# A nanobody against a YdeI/OmpD-associated protein

A protein surface made largely of strands and short loops poses a mixed chemical problem. Acidic side chains, lysines, hydroxyl groups and aromatic rings lie close together, and a binder must make up for the water it strips from each polar group. Here the target is a Bacteroidota protein annotated as bacteriocin-protection, YdeI or OmpD-associated, possibly one domain of it, and the binder is a nanobody.

Target sequence: MDYIVKNEKLVIQHIPGNGAWTYQLIIPNTKDIKGKWGELKVSGTIDDYEIKHKNLGPMKNSDKKMALNSDIRKSINKSGGDVVSVTLFLEKQNKINDTDEILECFRDAEVLEIFDKIDKSEQKLILMNIKKVATEDQKTEKILKAIVKLEKLKT

Starting nanobody: QVQLVESGGGLVQAGGSLRLSCAVSGRTSDILSTGWFRQAPGKEREFVATILWIDDRALYADSVKGRFTISRDTAKNMVFLQMNSLKIEDTALYYCAVREFGSGGRLSDPSLYNYWGQGTQVTVSS

All structures and effects described here are model predictions, and none has been checked by experiment. Numbering runs sequentially along each chain and follows no antibody scheme. Every swap is made in the binder, and each variant is built from and compared with the incumbent, the best design so far.

## The CDR3 loop and its neighbours

The swap F101H replaces a CDR3 phenylalanine that rests against the target's Met1 and Phe89. Predicted affinity is essentially unchanged, and the starting design stays. Histidine keeps the Met1 contact but loses Phe89, while CDR2 sheds a few contacts. The model apparently has no strict need for a phenyl ring here.

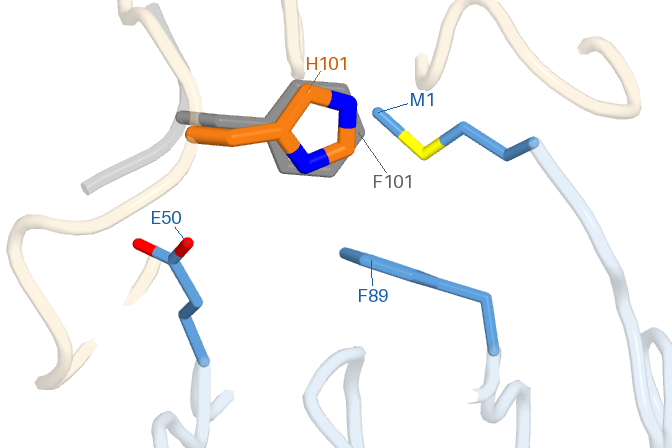
F101H beside target Met1, Glu50 and Phe89, with the old side chain gray, the new one orange and target residues blue. Each close-up shows one of several predicted models, with close polar atoms joined by dashes; some don't hold up in repeat predictions, and the text doesn't count them.

G105K adds a side chain to a glycine whose backbone hydrogen-bonds to that of target Glu50. The variant is expected to be a weaker binder, and the model cannot place it reliably. Lysine might seem to suit an acidic neighbour, but close backbone pairing may depend on glycine's small size and flexibility.

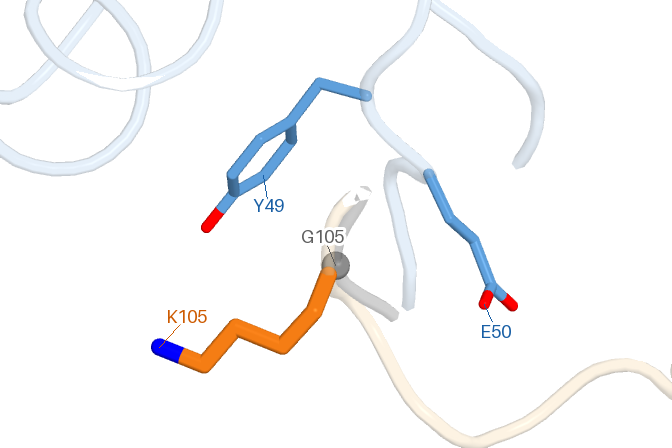
G105K near target Tyr49 and Glu50.

L32V shortens a CDR1 leucine lying against target Glu50. It comes with R57Q, at a CDR2 arginine that hydrogen-bonds to target Thr45 and the Asp47 backbone and touches Ser85. Predicted affinity decreases sharply, and no dependable pose emerges. Both replacements have less reach and glutamine lacks the positive charge, but their effects cannot be separated.

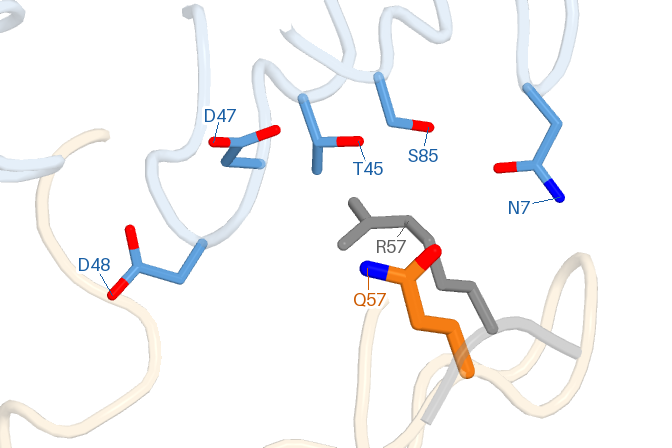
R57Q with target Asn7, Thr45, Asp47, Asp48 and Ser85.

L107G removes a side chain that leans on target Asp48, at a position where the two backbones also pair. By the model, binding is about as likely as before, so the incumbent stays. Glycine still makes a backbone hydrogen bond to Asp48. Binder Arg99 trades its salt bridge with target Glu50 for a bond to the Asp48 backbone, and binder Arg57 and Ser103 gain bonds. Such adjustments may offset the missing leucine.

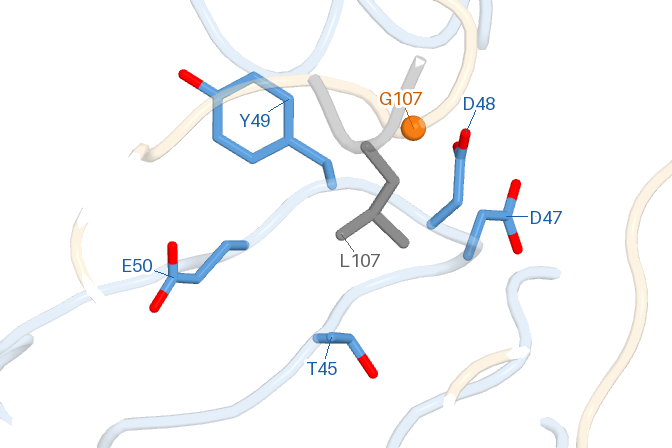
L107G beside target Asp48, Tyr49 and Glu50.

## CDR2 and the flanking contacts

L32I reshapes the leucine next to target Glu50, while I54Q replaces an isoleucine that touches target Tyr3 and Thr87 and bonds through its backbone to Lys6. The pair lowers predicted affinity and leaves the binding geometry uncertain. A polar amide may suit the aromatic neighbour poorly, though the altered branching at position 32 could also be responsible.

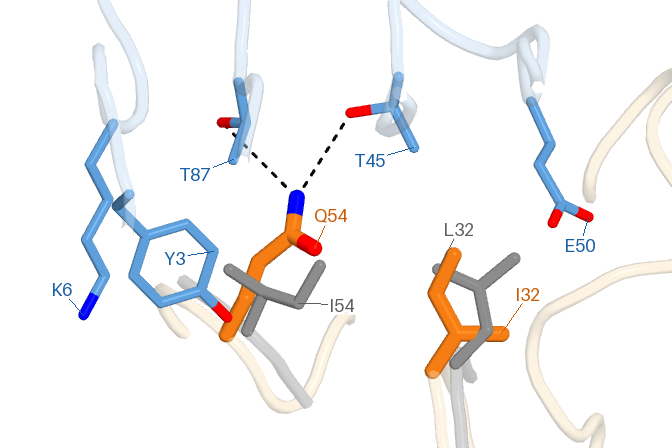
I54Q and L32I with target Tyr3, Lys6, Thr45, Glu50 and Thr87.

The next variant combines L59M, at a leucine touching target Asp48, with R106Y, at an arginine touching target Ser75. It is much less likely to bind, by the model, and has no trustworthy pose. Losing a positive charge near an acidic stretch is a plausible cost, but the methionine's part is unknown.

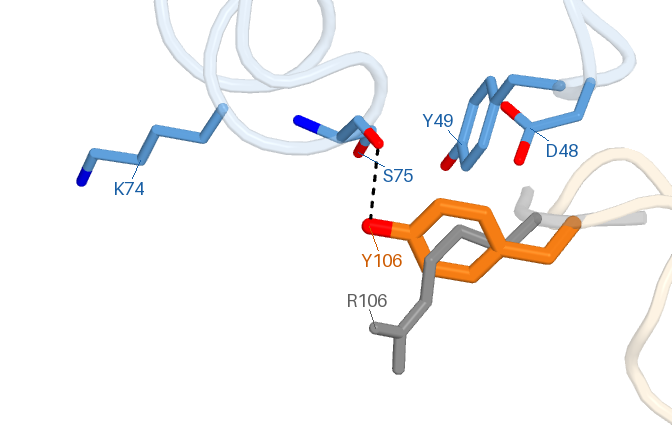
R106Y near target Asp48, Tyr49, Lys74 and Ser75.

L52N and L59T make two CDR2 leucines polar, the first only grazing target Thr45 and the second resting on target Asp48. Predicted affinity increases, and this variant becomes the incumbent. Binder Asn52 now hydrogen-bonds to Thr45, while Thr59 keeps the Asp48 contact. Binder Arg57 moves a hydrogen bond from Thr45 to target Ser85, and binder Leu32 reaches Thr45. An amide is a reasonable partner for a threonine hydroxyl, although this comparison alone cannot divide the credit.

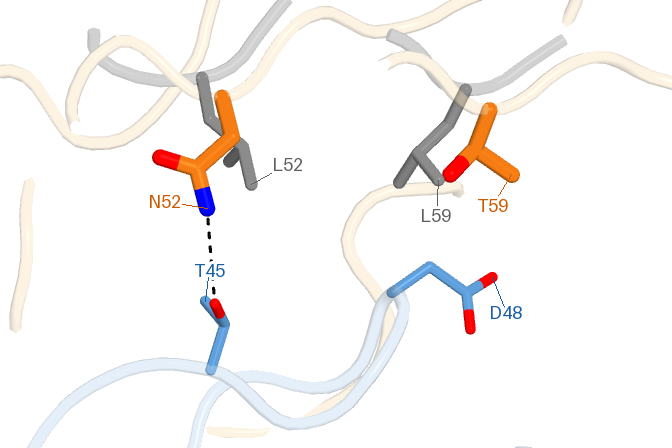
L59T and L52N with target Thr45 and Asp48.

R57I replaces an arginine that now forms a salt bridge with target Asp47 and hydrogen bonds to its backbone and to Ser85. A weaker binder is expected. Isoleucine touches only target Asn7, and several contacts elsewhere disappear. This polar patch probably needs the reach, charge and hydrogen-bond donors that arginine supplies.

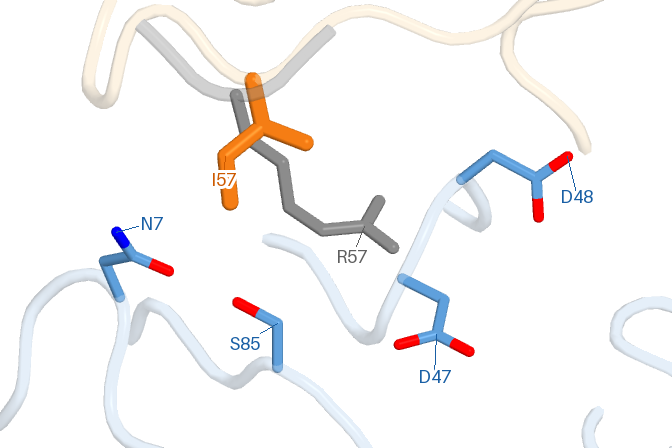
R57I among target Asn7, Asp47, Asp48 and Ser85.

## Around the target's Asp48–Glu50 stretch

L32T alters the leucine now touching target Thr45 and Glu50, and G102N alters a glycine whose backbone bonds to target Glu50 and Lys52. Predicted affinity falls steeply, with no reliable placement on the target. Asparagine may disturb a tight turn, threonine may give up useful packing, or both may happen.

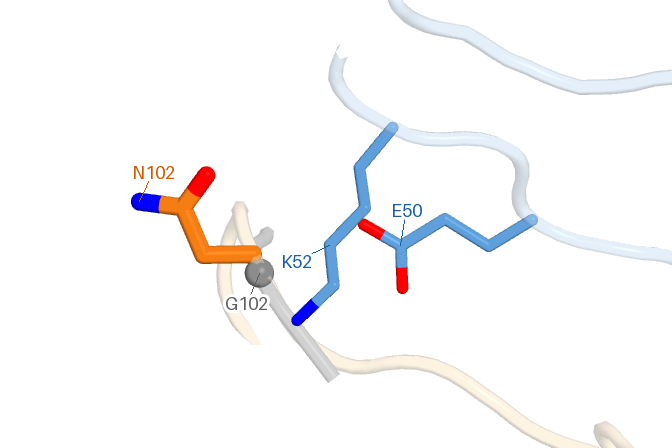
G102N near target Glu50 and Lys52, with the variant overlaid on the earlier design's pose.

T59L restores leucine where threonine touches target Asp48, and F101H again replaces the ring next to target Met1 and Phe89. The model expects a stronger binder, and both swaps carry forward. Leu59 keeps the Asp48 contact and His101 touches only Met1. Three hydrogen bonds vanish, including that between binder Asn52 and target Thr45, so the contacts do not explain the gain.

This design differs from the earlier, neutral F101H variant only by L52N. That points to asparagine as helpful, though evidently not through that one bond alone.

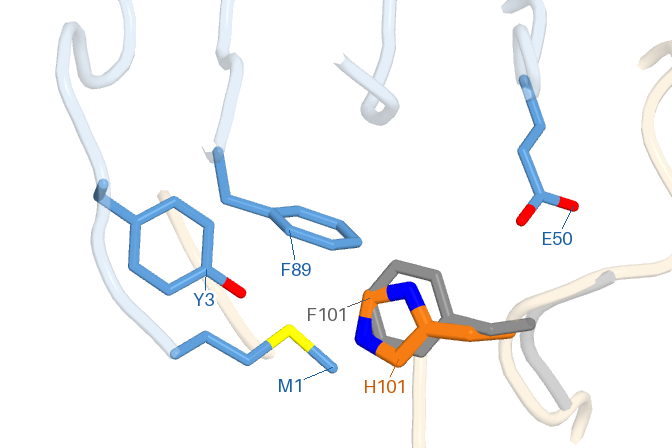
F101H with target Met1, Tyr3, Glu50 and Phe89.

S103Y enlarges a serine whose backbone bonds to target Glu50, and L107M replaces the leucine paired with target Asp48. Predicted affinity decreases. Both backbone interactions survive, and methionine also reaches target Thr45. However, binder Asp55 loses its bond to target Thr87, and binder Arg57 leaves Ser85. The changes in CDR3 may shift CDR2 away from its partners.

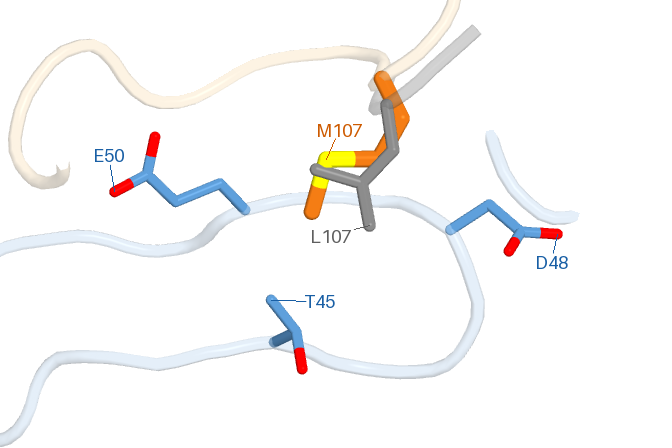
L107M beside target Thr45, Asp48 and Glu50.

L59K puts a positive charge where leucine touches target Asp48, while R106G removes an arginine that now lies against target Tyr49. The result is expected to be a far weaker binder. Lysine does form a salt bridge with Asp48, and the bond from binder Asn52 to target Thr45 returns, but glycine makes only glancing contacts. An exposed salt bridge often yields little because both charges are already well hydrated, and it may not repay the loss of arginine.

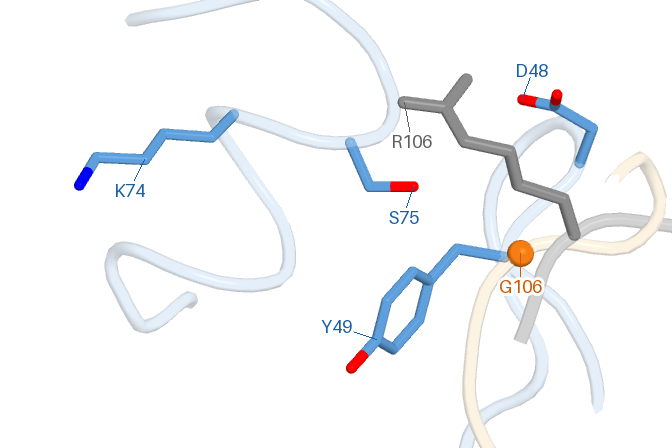
R106G near target Asp48, Tyr49, Lys74 and Ser75.

H101N and R106Q substitute amides for the histidine on target Met1 and the arginine on target Tyr49. Binding becomes much less likely, by the model, and the pose is unresolved. Every variant lacking Arg106 has fared badly, which suggests that its charge or length matters, but each also carries another swap.

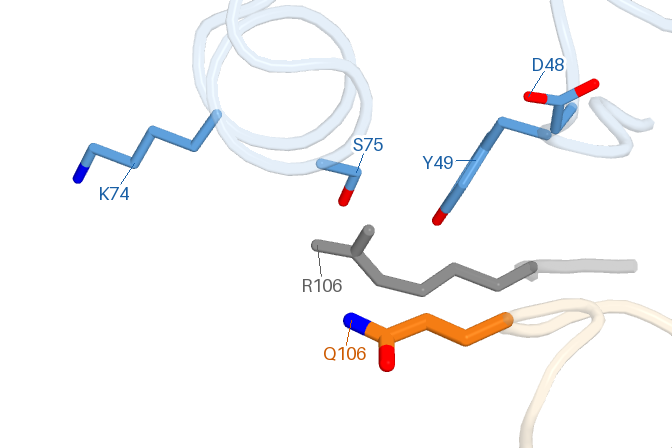
R106Q near target Asp48, Tyr49, Lys74 and Ser75, with the variant overlaid on the earlier design's pose.

S103P and L107F change the residues whose backbones bond to target Glu50 and Asp48, respectively. There is a large decrease in predicted affinity, and the model settles on no convincing complex. Proline lacks a backbone NH and restricts the loop's shape, while phenylalanine may crowd the paired backbones. Either could disrupt this region.

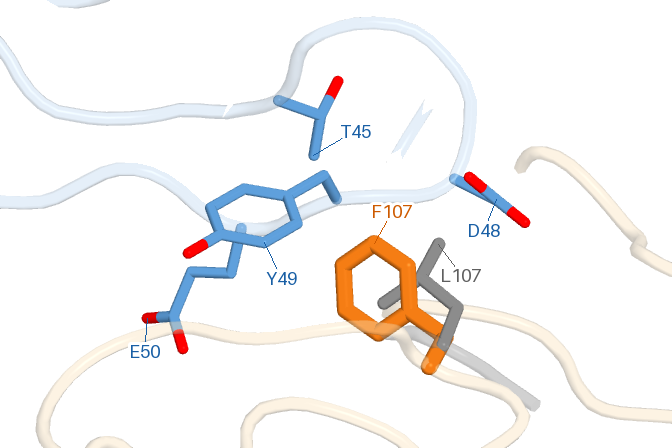
L107F beside target Thr45, Asp48, Tyr49 and Glu50.

L32I returns at the leucine touching target Thr45 and Glu50, now with S103W at the serine bonded to Glu50. This variant is expected to bind far more weakly, and its orientation is uncertain. Tryptophan may be too bulky for the loop, yet every variant that replaces Leu32 also loses ground, so neither swap can be singled out.

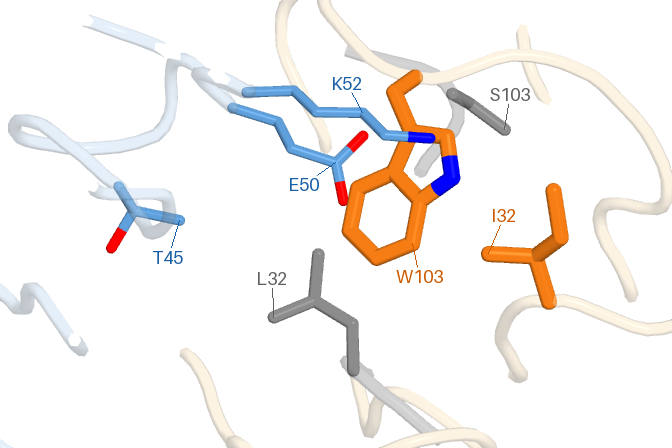
S103W and L32I with target Thr45, Glu50 and Lys52.

R99L removes the arginine salt-bridged to target Glu50, and G105E replaces the glycine paired with the same residue's backbone. Predicted affinity drops markedly, with no credible pose to inspect. Together the swaps remove a countercharge and introduce a like charge near Glu50. Since lysine at position 105 is also unfavourable, the loss of glycine may matter regardless of charge.

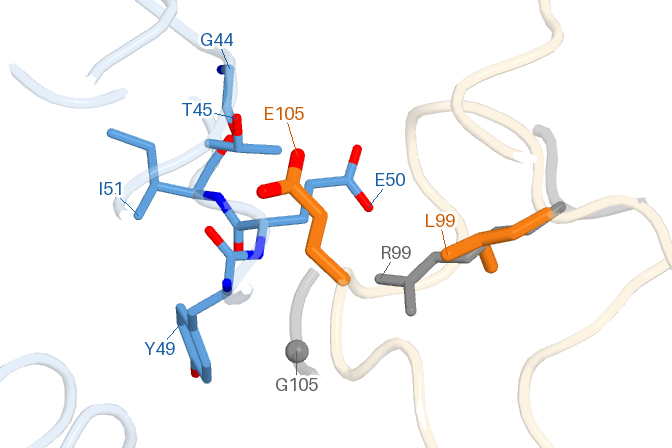
G105E and R99L near target Thr45, Tyr49 and Glu50, with the variant overlaid on the earlier design's pose.

## The surface near the target's Tyr3 and Thr87

I54M exchanges the branched isoleucine touching target Tyr3 and Thr87 for a longer, flexible side chain. Predicted affinity increases, making this the incumbent. Methionine keeps both contacts and extends to target Gly44, Thr45 and Phe89, and its backbone bonds to Lys6. Binder Asn52 and Arg57 also recover hydrogen bonds to target Thr45 and the Asp47 backbone. The unbranched, nonpolar chain probably follows this surface more closely than isoleucine can.

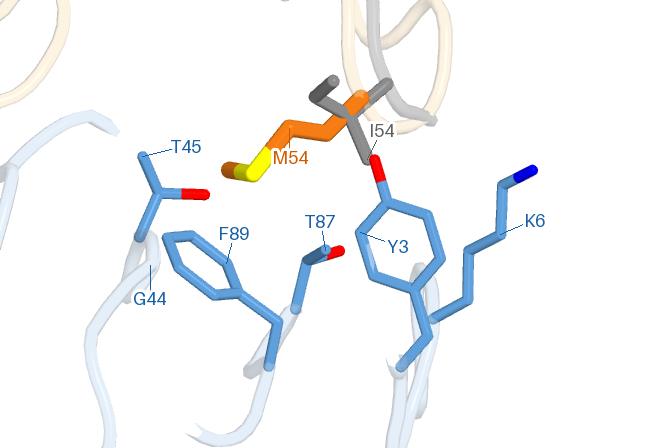
I54M among target Tyr3, Lys6, Gly44, Thr45, Thr87 and Phe89.

D55T replaces an aspartate that touches target Lys6 and Asn7 and hydrogen-bonds to Thr87. By the model, the variant is less likely to bind. Threonine bonds to Asn7 through its backbone and touches Thr87 without the former hydrogen bond, while binder Arg57 loses its Asp47 backbone bond and its Ser85 contact. The carboxylate is probably the better acceptor and may help position the neighbouring arginine.

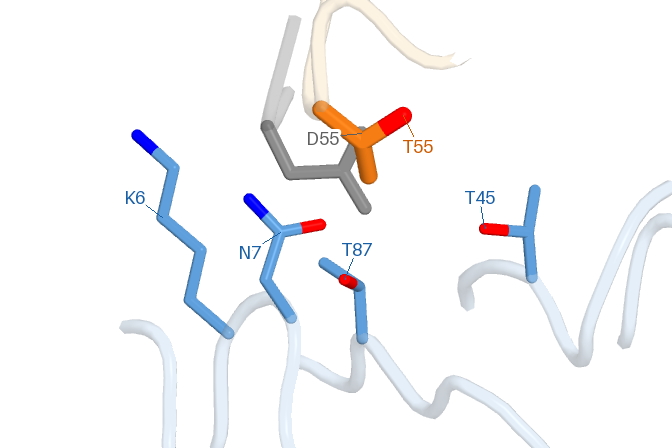
D55T beside target Lys6, Asn7, Thr45 and Thr87.

## The interface as a whole

The best design carries L52N, I54M and F101H, with position 59 back at its original leucine. It is expected to be a much stronger binder than the starting nanobody, although confidence in its modelled interface is only moderate.

Final nanobody: QVQLVESGGGLVQAGGSLRLSCAVSGRTSDILSTGWFRQAPGKEREFVATINWMDDRALYADSVKGRFTISRDTAKNMVFLQMNSLKIEDTALYYCAVREHGSGGRLSDPSLYNYWGQGTQVTVSS

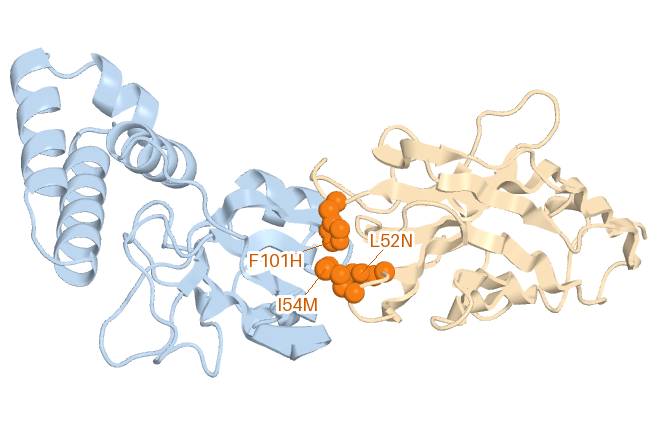
The final complex, with the target pale blue, the binder pale orange and side chains that differ from the start shown as orange spheres.

The predictions favor a compact CDR3 that lays its backbone along the target's Asp48, Glu50 and Lys52. Glycine at binder position 105 has direct support, while the case for Gly102, a small residue at 103, Arg99, Arg106 and CDR1's Leu32 rests on paired swaps. Position 101 accepts phenylalanine or histidine against target Met1, and position 107 tolerates glycine with a backbone bond intact.

In CDR2, the predictions favor flexible, nonpolar Met54 across target Tyr3, Thr87 and Phe89, surrounded by polar partners: Asn52 for target Thr45, Asp55 for Thr87, and Arg57 for Asp47 and Ser85. Leucine serves at position 59 against target Asp48. They argue against adding bulk or rigidity where CDR3 hugs the target, stripping out its arginines, or assuming that a new salt bridge will pay for contacts lost elsewhere.